# Shaping a minibinder for farnesyl pyrophosphate synthetase

The target is farnesyl pyrophosphate synthetase from Staphylococcus aureus.

Target sequence: MAKLNMNNEIKKVEQRLEKAIKSKDSVLEQASLHLLSSGGKRVRPAFVILSSQFGKDEQTSEQTYQVAVALELIHMATLVHDDVIDKSDKRRGKLTISKKWDQTTAILTGNFFIGIRT

Starting binder: RRRRRRLRPRSSPLGRRLARLDEAIVEATVYRAPDSGKKAVLRDIMTDYLADTDDPDDVDLIDYFDDVVEEA

Predicted complex (target, then binder):
């Protein structure tokens, strides 16, 4: 517990997220990276990692990281879909996927996140 | 008796279901802590990690976490 470096743990989650959103569809990958790169503290992954610290393992397990990734992908999907429903132009100071590309791309990107590991 | 704050309603059906899961994850994290000293450590870690966020979704979840820690 006292030795936990949350920033390092979240970097490990972000590396896995970057790998998970790779796609042969260049537009989906660009839109995914747009949302991923717009920041965020990955609060849901942080709680998953904290919750795992009460087990006997000395290091965070790969299963824990994958649960964190899955929750963050679902979270990102909800952000994209909420922005479509709400007709939002900006999120985190950047254009939404709907405004930067189009509404269809936004819906497809959200569906892509759900399809990865839900 | 103080009523526990719930996470902000989401526009999409998936978002509404995620809010329930978010609440469960926060509660599990806090109530799994073996004692009040460990709960204070959790609060310190998350307060430090999230000190500079202004993202409304993050703030809402942090506020919920603070409420759960205070209840426990």
């Amino acid at each position: 517990m006292a030795k936990l470096n949350m920033n390092n743990e979240i970097k490990k989650v972000e590396q896995r997220l970057e790998k998970a959103i790779k796609s042969k569809d260049s537009v989906l990958e660009q839109a995914s990276l747009h949302l991923l790169s717009s920041g965020g503290k990955r609060v849901r992954p942080a709680f998953v990692i904290l919750s795992s610290q009460f087990g006997k393992d000395e290091q965070t397990s790969e299963q824990t990281y994958q649960v964190a990734v899955a929750l963050e992908l679902i979270h990102m999907a909800t952000l994209v879909h909420d922005d479509v429903i709400d007709k939002s132009d900006k999120r985190r100071g950047k254009l939404t996927i709907s405004k930067k590309w189009d509404q269809t791309t936004a819906i497809l990107t959200g569906n892509f996140f759900i399809g990865i590991r839900t | 008796r103080r009523r526990r704050r719930r996470l902000r309603p989401r526009s999409s059906p998936l978002g509404r279901r995620l809010a329930r899961l978010d609440e469960a994850i926060v509660e599990a994290t806090v109530y799994r802590a073996p004692d009040s000293g460990k709960k204070a450590v959790l609060r310190d870690i998350m307060t430090d990690y999230l000190a500079d966020t202004d993202d409304p979704d993050d703030v809402d979840l942090i506020d919920y976490f603070d409420d759960v820690v205070e209840e426990a």

All structures and outcomes here are computed predictions, not laboratory measurements.

## The second helix and the loops

Problem: What does p.Leu42Val + p.Leu50Asn do in the binder's second helix?

Solution: Predicted binding is essentially unchanged, so the starting design remains the incumbent, our best so far. The shorter Val42 keeps target Phe54 but trades target Leu50 for Met1. Polar Asn50 only grazes target Lys41 and Val43, where leucine rested.

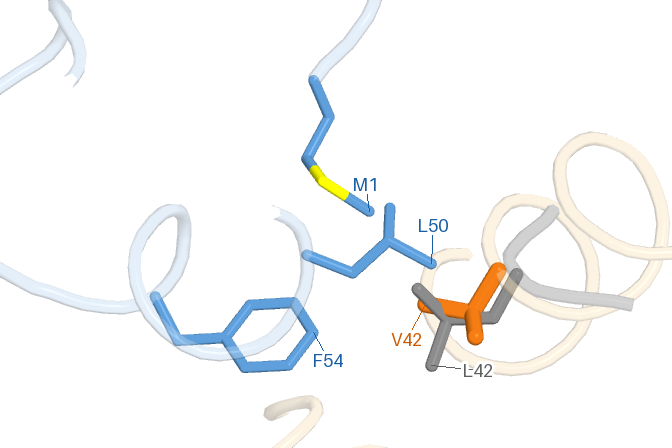
Binder p.Leu42Val, with the old side chain gray, the new one orange, and target Met1, Leu50 and Phe54 blue. Here and below, any dashes link polar atoms that lie close in one sampled model; the text follows the consensus of the predictions, so the two can differ.

Problem: How does p.Arg10Tyr fare in the binder's opening loop?

Solution: The modelled interaction holds steady, and the incumbent stays. Arginine forms a salt bridge with target Asp82 but sits near the similarly charged target Arg44. Tyrosine gives up the bridge and hydrogen-bonds to Arg44, so loss and gain may cancel.

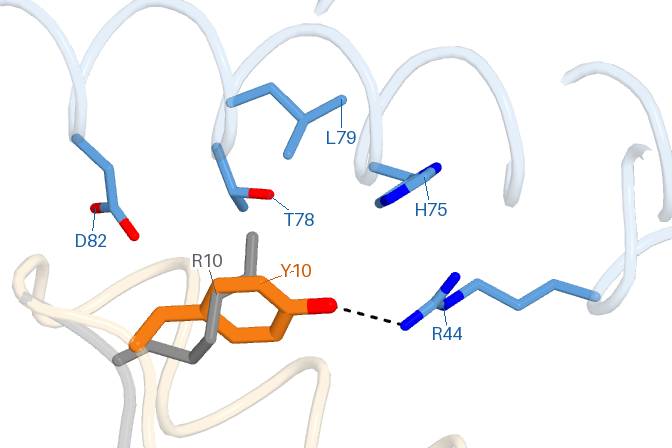
Binder p.Arg10Tyr among target Arg44, Thr78 and Asp82.

Problem: What happens with p.Ala33Gly + p.Asp55Trp, in the loops between helices?

Solution: The modelled interface deteriorates sharply, and the mutant is dropped. In the incumbent, Ala33 touches target Phe54 and Asp55 pairs with target Arg92. Added flexibility or a lost salt bridge could matter, but the mutant cannot be placed reliably enough to tell.

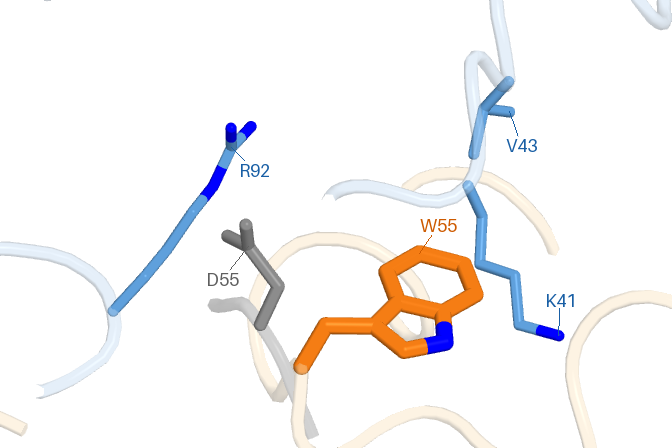
Binder p.Asp55Trp overlaid on the incumbent's pose, near target Lys41, Val43 and Arg92.

## The helices facing target Phe47 and Met1

Problem: What follows from p.Ile25Val + p.Val41Glu, in the first and second helices?

Solution: Predicted binding is improved, and this mutant becomes the incumbent. Ile25 lay against target Phe47 and Leu71, whereas valine just brushes them and Val48. Glu41 meets target Met1 as valine did. These contacts do not explain the gain, and neither replacement can claim it alone.

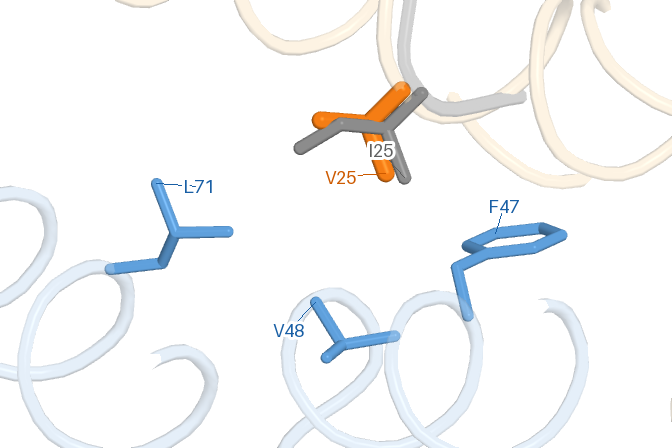
Binder p.Ile25Val beside target Phe47, Val48 and Leu71.

Problem: How does the complex respond to p.Leu50Phe + p.Phe65Asp, in the second and third helices?

Solution: The pair is predicted to destabilize it severely and is discarded. Binder Leu50 previously met target Lys41 and Val43, while Phe65 covered target Phe47. No trustworthy arrangement emerges for the mutant, so crowding at 50 and a charge against the target's aromatic ring are only possible causes.

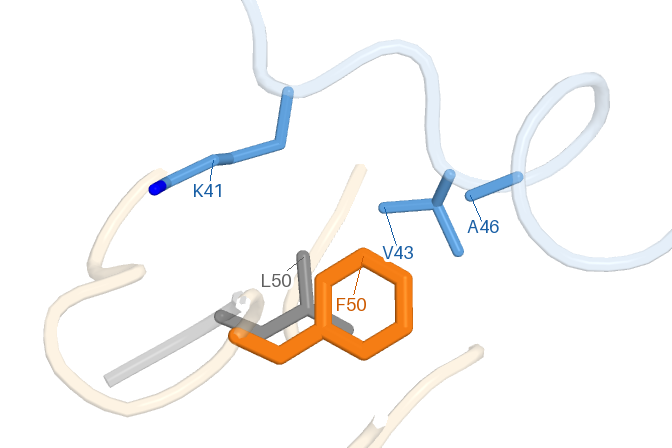
Binder p.Leu50Phe near target Lys41, Val43 and Ala46.

Problem: What does p.Glu41Gln change in the second helix?

Solution: Predicted binding stays about level, and Glu41 is retained. Both side chains touch target Met1, suggesting that the negative charge is dispensable here.

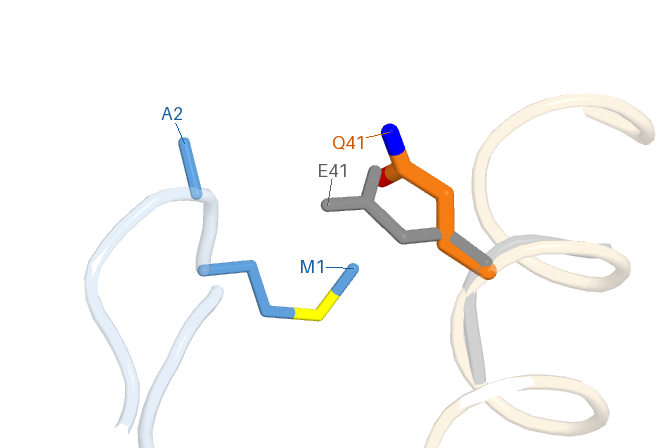
Binder p.Glu41Gln beside target Met1 and Ala2.

## Around target Lys41 and Arg44

Problem: What comes of p.Arg10Tyr + p.Tyr49Glu?

Solution: The modelled interaction gets much weaker, so the incumbent stands. Tyr49, in the second helix, nestles among target Met6, Asn7, Ile10, Lys41 and Ala46 and hydrogen-bonds to the Lys41 backbone. Glutamate merely skims Met6 and Asn7. Since p.Arg10Tyr alone was neutral earlier and makes the same contacts here, losing the ring at 49 is the likely cause.

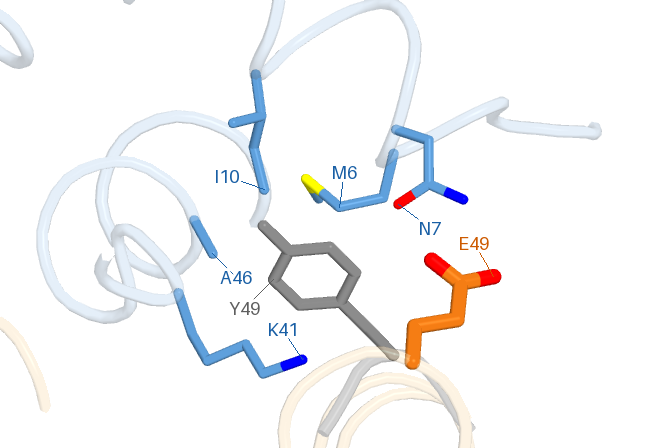
Binder p.Tyr49Glu among target Met6, Asn7, Ile10, Lys41 and Ala46.

Problem: How does p.Leu18His + p.Met46Trp play out in the first two helices?

Solution: Predicted binding is greatly reduced, and neither replacement is kept. His18 retains leucine's target neighbours Ile74, His75 and Thr78. Trp46 keeps target Phe47 and Leu50 but exchanges Ala46 for Val43. Rigid rings may fit less comfortably than flexible chains, though such modest contact changes leave the large loss unexplained.

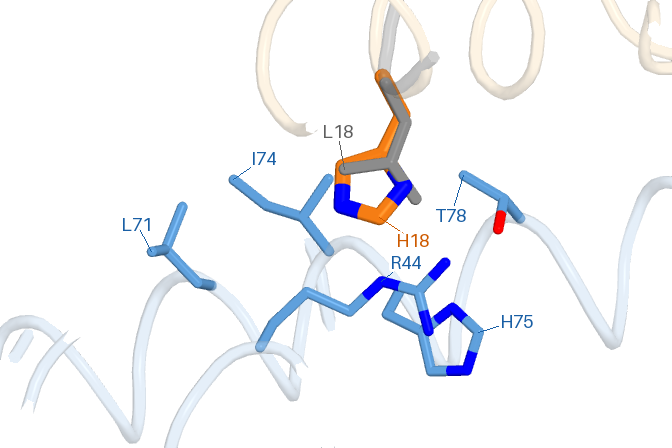
Binder p.Leu18His near target Ile74, His75 and Thr78.

Problem: Where does p.Asp22Val + p.Phe65Leu leave the design?

Solution: The modelled interface is about as good as before, and the incumbent remains. Val22, in the first helix, still touches target Arg44 without aspartate's salt bridge, and Leu65 preserves a hydrophobic contact with target Phe47. Neither that bridge nor the binder's ring appears essential.

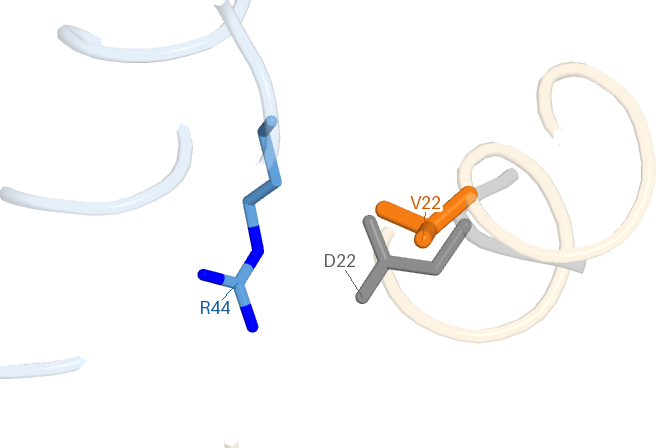
Binder p.Asp22Val beside target Arg44.

## The opening loop and the helices beyond it

Problem: What is the effect of p.Leu14Met in the opening loop?

Solution: Predicted binding hardly moves, so leucine stays. Methionine, also hydrophobic, keeps target Ile74 and Thr78 while letting go of Ile114.

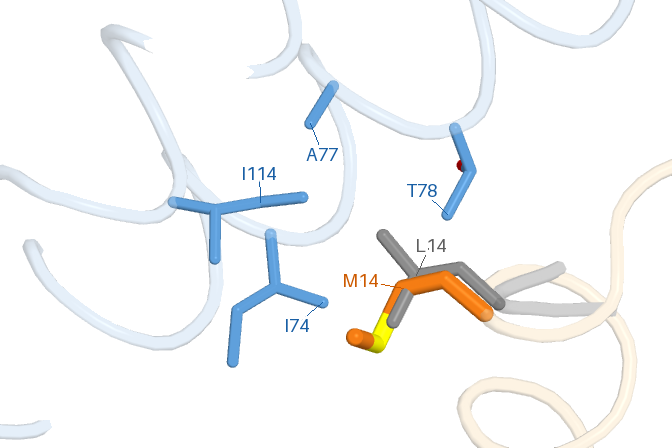
Binder p.Leu14Met among target Ile74, Thr78 and Ile114.

Problem: And p.Leu14Ile + p.Lys38Tyr?

Solution: This mutant is predicted to diminish binding and is set aside. Ile14 loses target Thr78. In the second helix, Tyr38 keeps target Phe54 and adds Met1 and a hydrogen bond to the Gln53 backbone. However, binder Thr29 and Arg32 lose their hydrogen bonds to the target backbone, which may outweigh those additions.

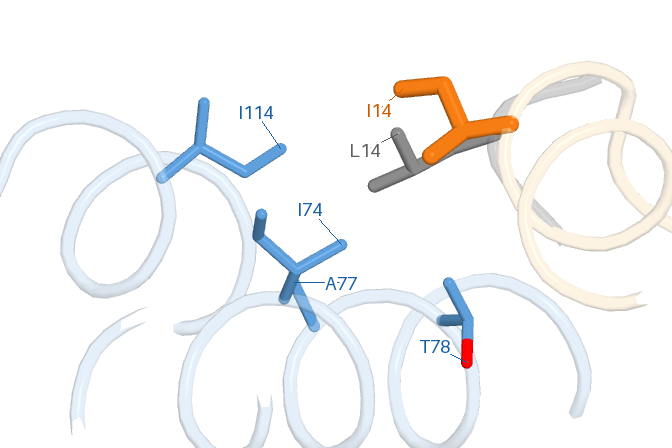
Binder p.Leu14Ile among target Ile74, Thr78 and Ile114.

Problem: What does p.Ser11Lys do in the opening loop?

Solution: The modelled interaction gets stronger, and Lys11 joins the incumbent. Serine hydrogen-bonded to target Asp86; lysine forms a salt bridge with it, while its backbone hydrogen-bonds to target Asp82. A positive charge plausibly suits this acidic patch, even though binder Leu14 slips away from target Ile74 and Thr78.

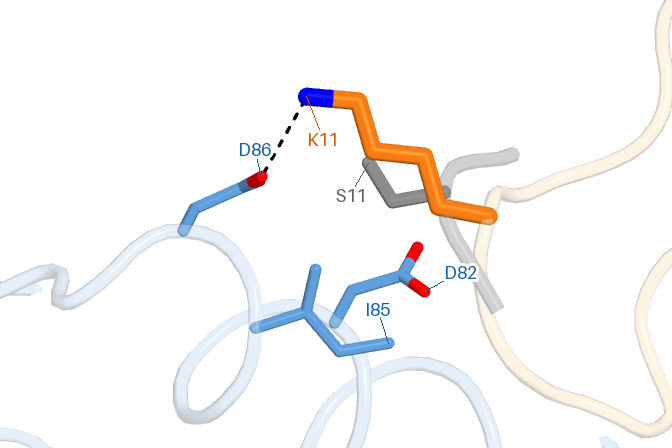
Binder p.Ser11Lys beside target Asp82, Ile85 and Asp86.

Problem: How does p.Leu18Glu + p.Ala28Leu fare in the first helix?

Solution: It is predicted to boost binding, and both replacements carry forward. Where leucine offered only nonpolar contact, Glu18 makes a salt bridge with target Arg44 and hydrogen bonds to His75 and Thr78. Leu28 reaches target Ser51, whereas alanine had no steady partner. The polar match, the added contact or both could be responsible.

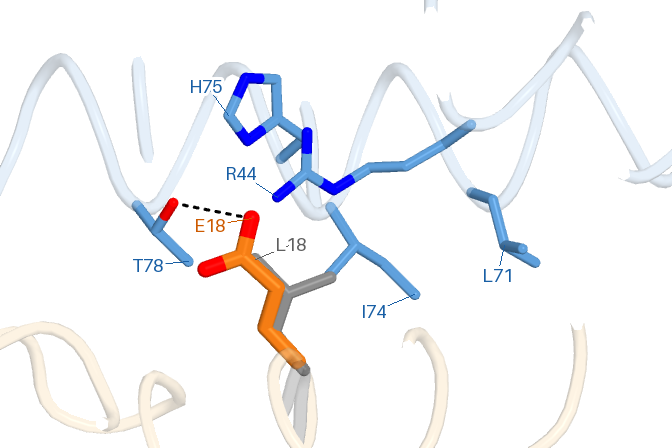
Binder p.Leu18Glu among target Arg44, His75 and Thr78.

Problem: What results from the loop replacements p.Leu14Glu + p.Thr53Gly?

Solution: The modelled interface deteriorates badly, leaving the incumbent in place. Glu14 keeps target Ile114 and adds a hydrogen bond to His81, while position 53, previously free, bonds through its backbone to target Lys41. Yet the binder shifts, and its Arg10 loses the salt bridge to target Asp82. The new bonds may come at the expense of overall fit.

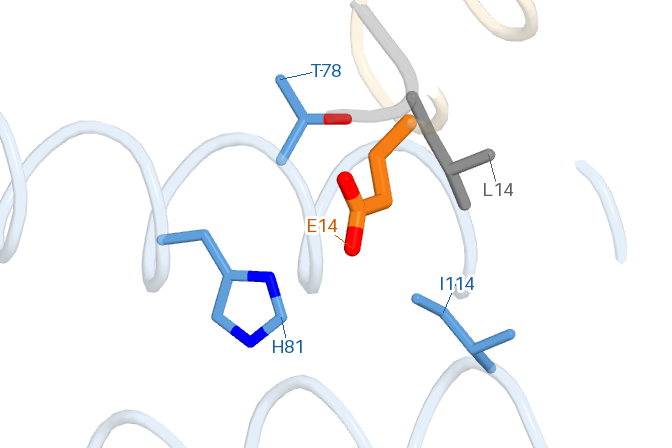
Binder p.Leu14Glu near target Thr78, His81 and Ile114.

Problem: What about p.Glu41Met + p.Leu50Glu in the second helix?

Solution: Predicted binding is reduced, and the pair is dropped. Met41 loses hold of target Met1, as do binder Leu42 and Ile45. Glu50 leaves target Val43 and scarcely reaches Lys41, despite their opposite charges. Looser packing along this helix is a plausible cause.

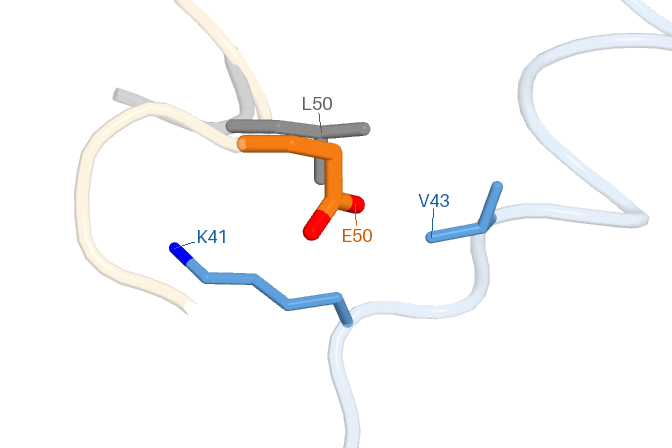
Binder p.Leu50Glu beside target Lys41 and Val43.

## Beside target His81 and Ile114

Problem: How does p.Leu14Phe + p.Lys38Arg compare with the incumbent?

Solution: The modelled interaction is about equally strong, so neither is adopted. Phe14 adds target His81 to leucine's contact with Ile114, and Arg38 leans on target Phe54 as lysine did.

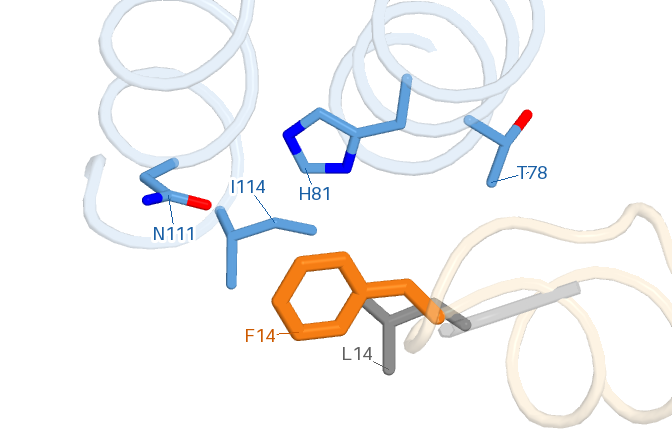
Binder p.Leu14Phe near target Thr78, His81 and Ile114.

Problem: What does p.Leu14Phe do alone?

Solution: Predicted binding is effectively unchanged, and Leu14 remains. The ring again spans target His81 and Ile114, while binder Asp57 loses its salt bridge to target Arg44. The similar outcome suggests that Arg38 was hiding no benefit.

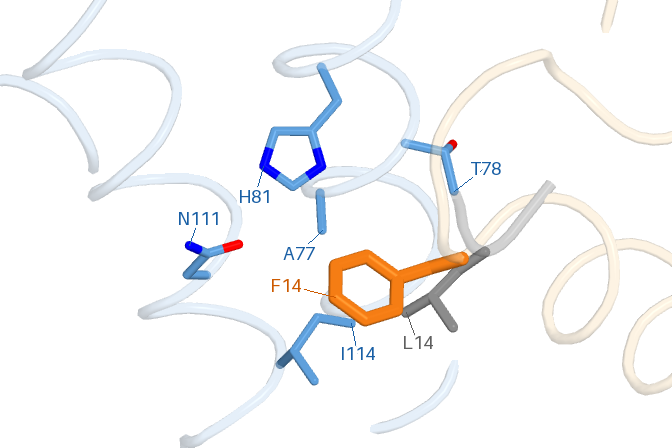
Binder p.Leu14Phe among target Ala77, His81 and Ile114.

Problem: What happens with p.Leu14Phe + p.Glu71Ala?

Solution: The pair is predicted to leave the complex about as stable, and the incumbent is kept. Phe14 repeats its contacts with target His81 and Ile114. Position 71, in the binder's third helix, has no lasting target contact with either side chain.

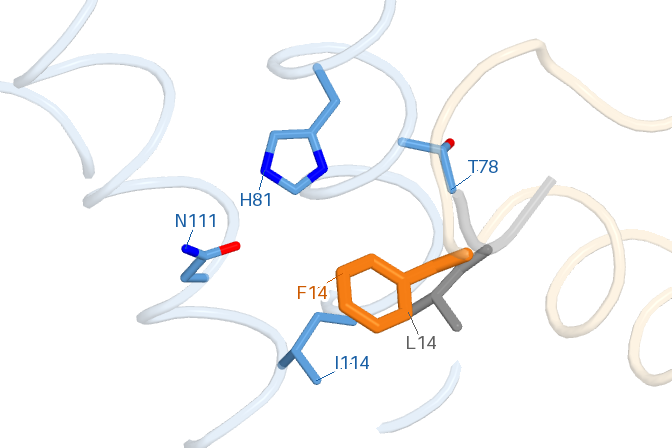
Binder p.Leu14Phe beside target His81, Asn111 and Ile114.

## The whole interface

The best design carries p.Ser11Lys + p.Leu18Glu + p.Ile25Val + p.Ala28Leu + p.Val41Glu, and its predicted binding is greatly improved over the start.

Final binder: RRRRRRLRPRKSPLGRREARLDEAVVELTVYRAPDSGKKAELRDIMTDYLADTDDPDDVDLIDYFDDVVEEA

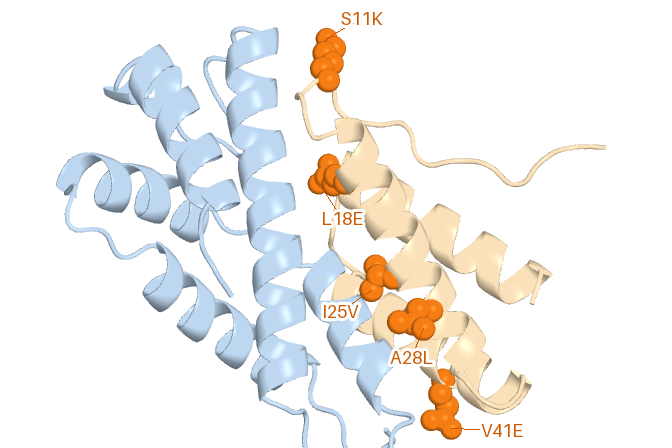
The final complex, with the target pale blue, the binder pale orange and side chains that differ from the start as orange spheres.

The predictions favor complementary charges on the target's polar face: binder Arg10 and Lys11 opposite target Asp82 and Asp86, and binder Glu18 among target Arg44, His75 and Thr78. Lys11 has the clearest support, since Glu18 arrives together with Leu28.

Over target Phe47, Leu50 and Phe54, they favor a hydrophobic surface, supplied by binder Val25, Leu42, Met46 and Phe65. Nearby, the aromatic binder Tyr49 appears especially important. Binder position 14 accepts leucine, methionine or phenylalanine, and 41 accepts glutamate or glutamine.

The predictions argue against glutamate at binder position 49. More tentatively, because the evidence comes from paired replacements, they disfavor acids at 14, 50 and 65, rings at 18, 46, 50 and 55, and glycine in the connecting loops.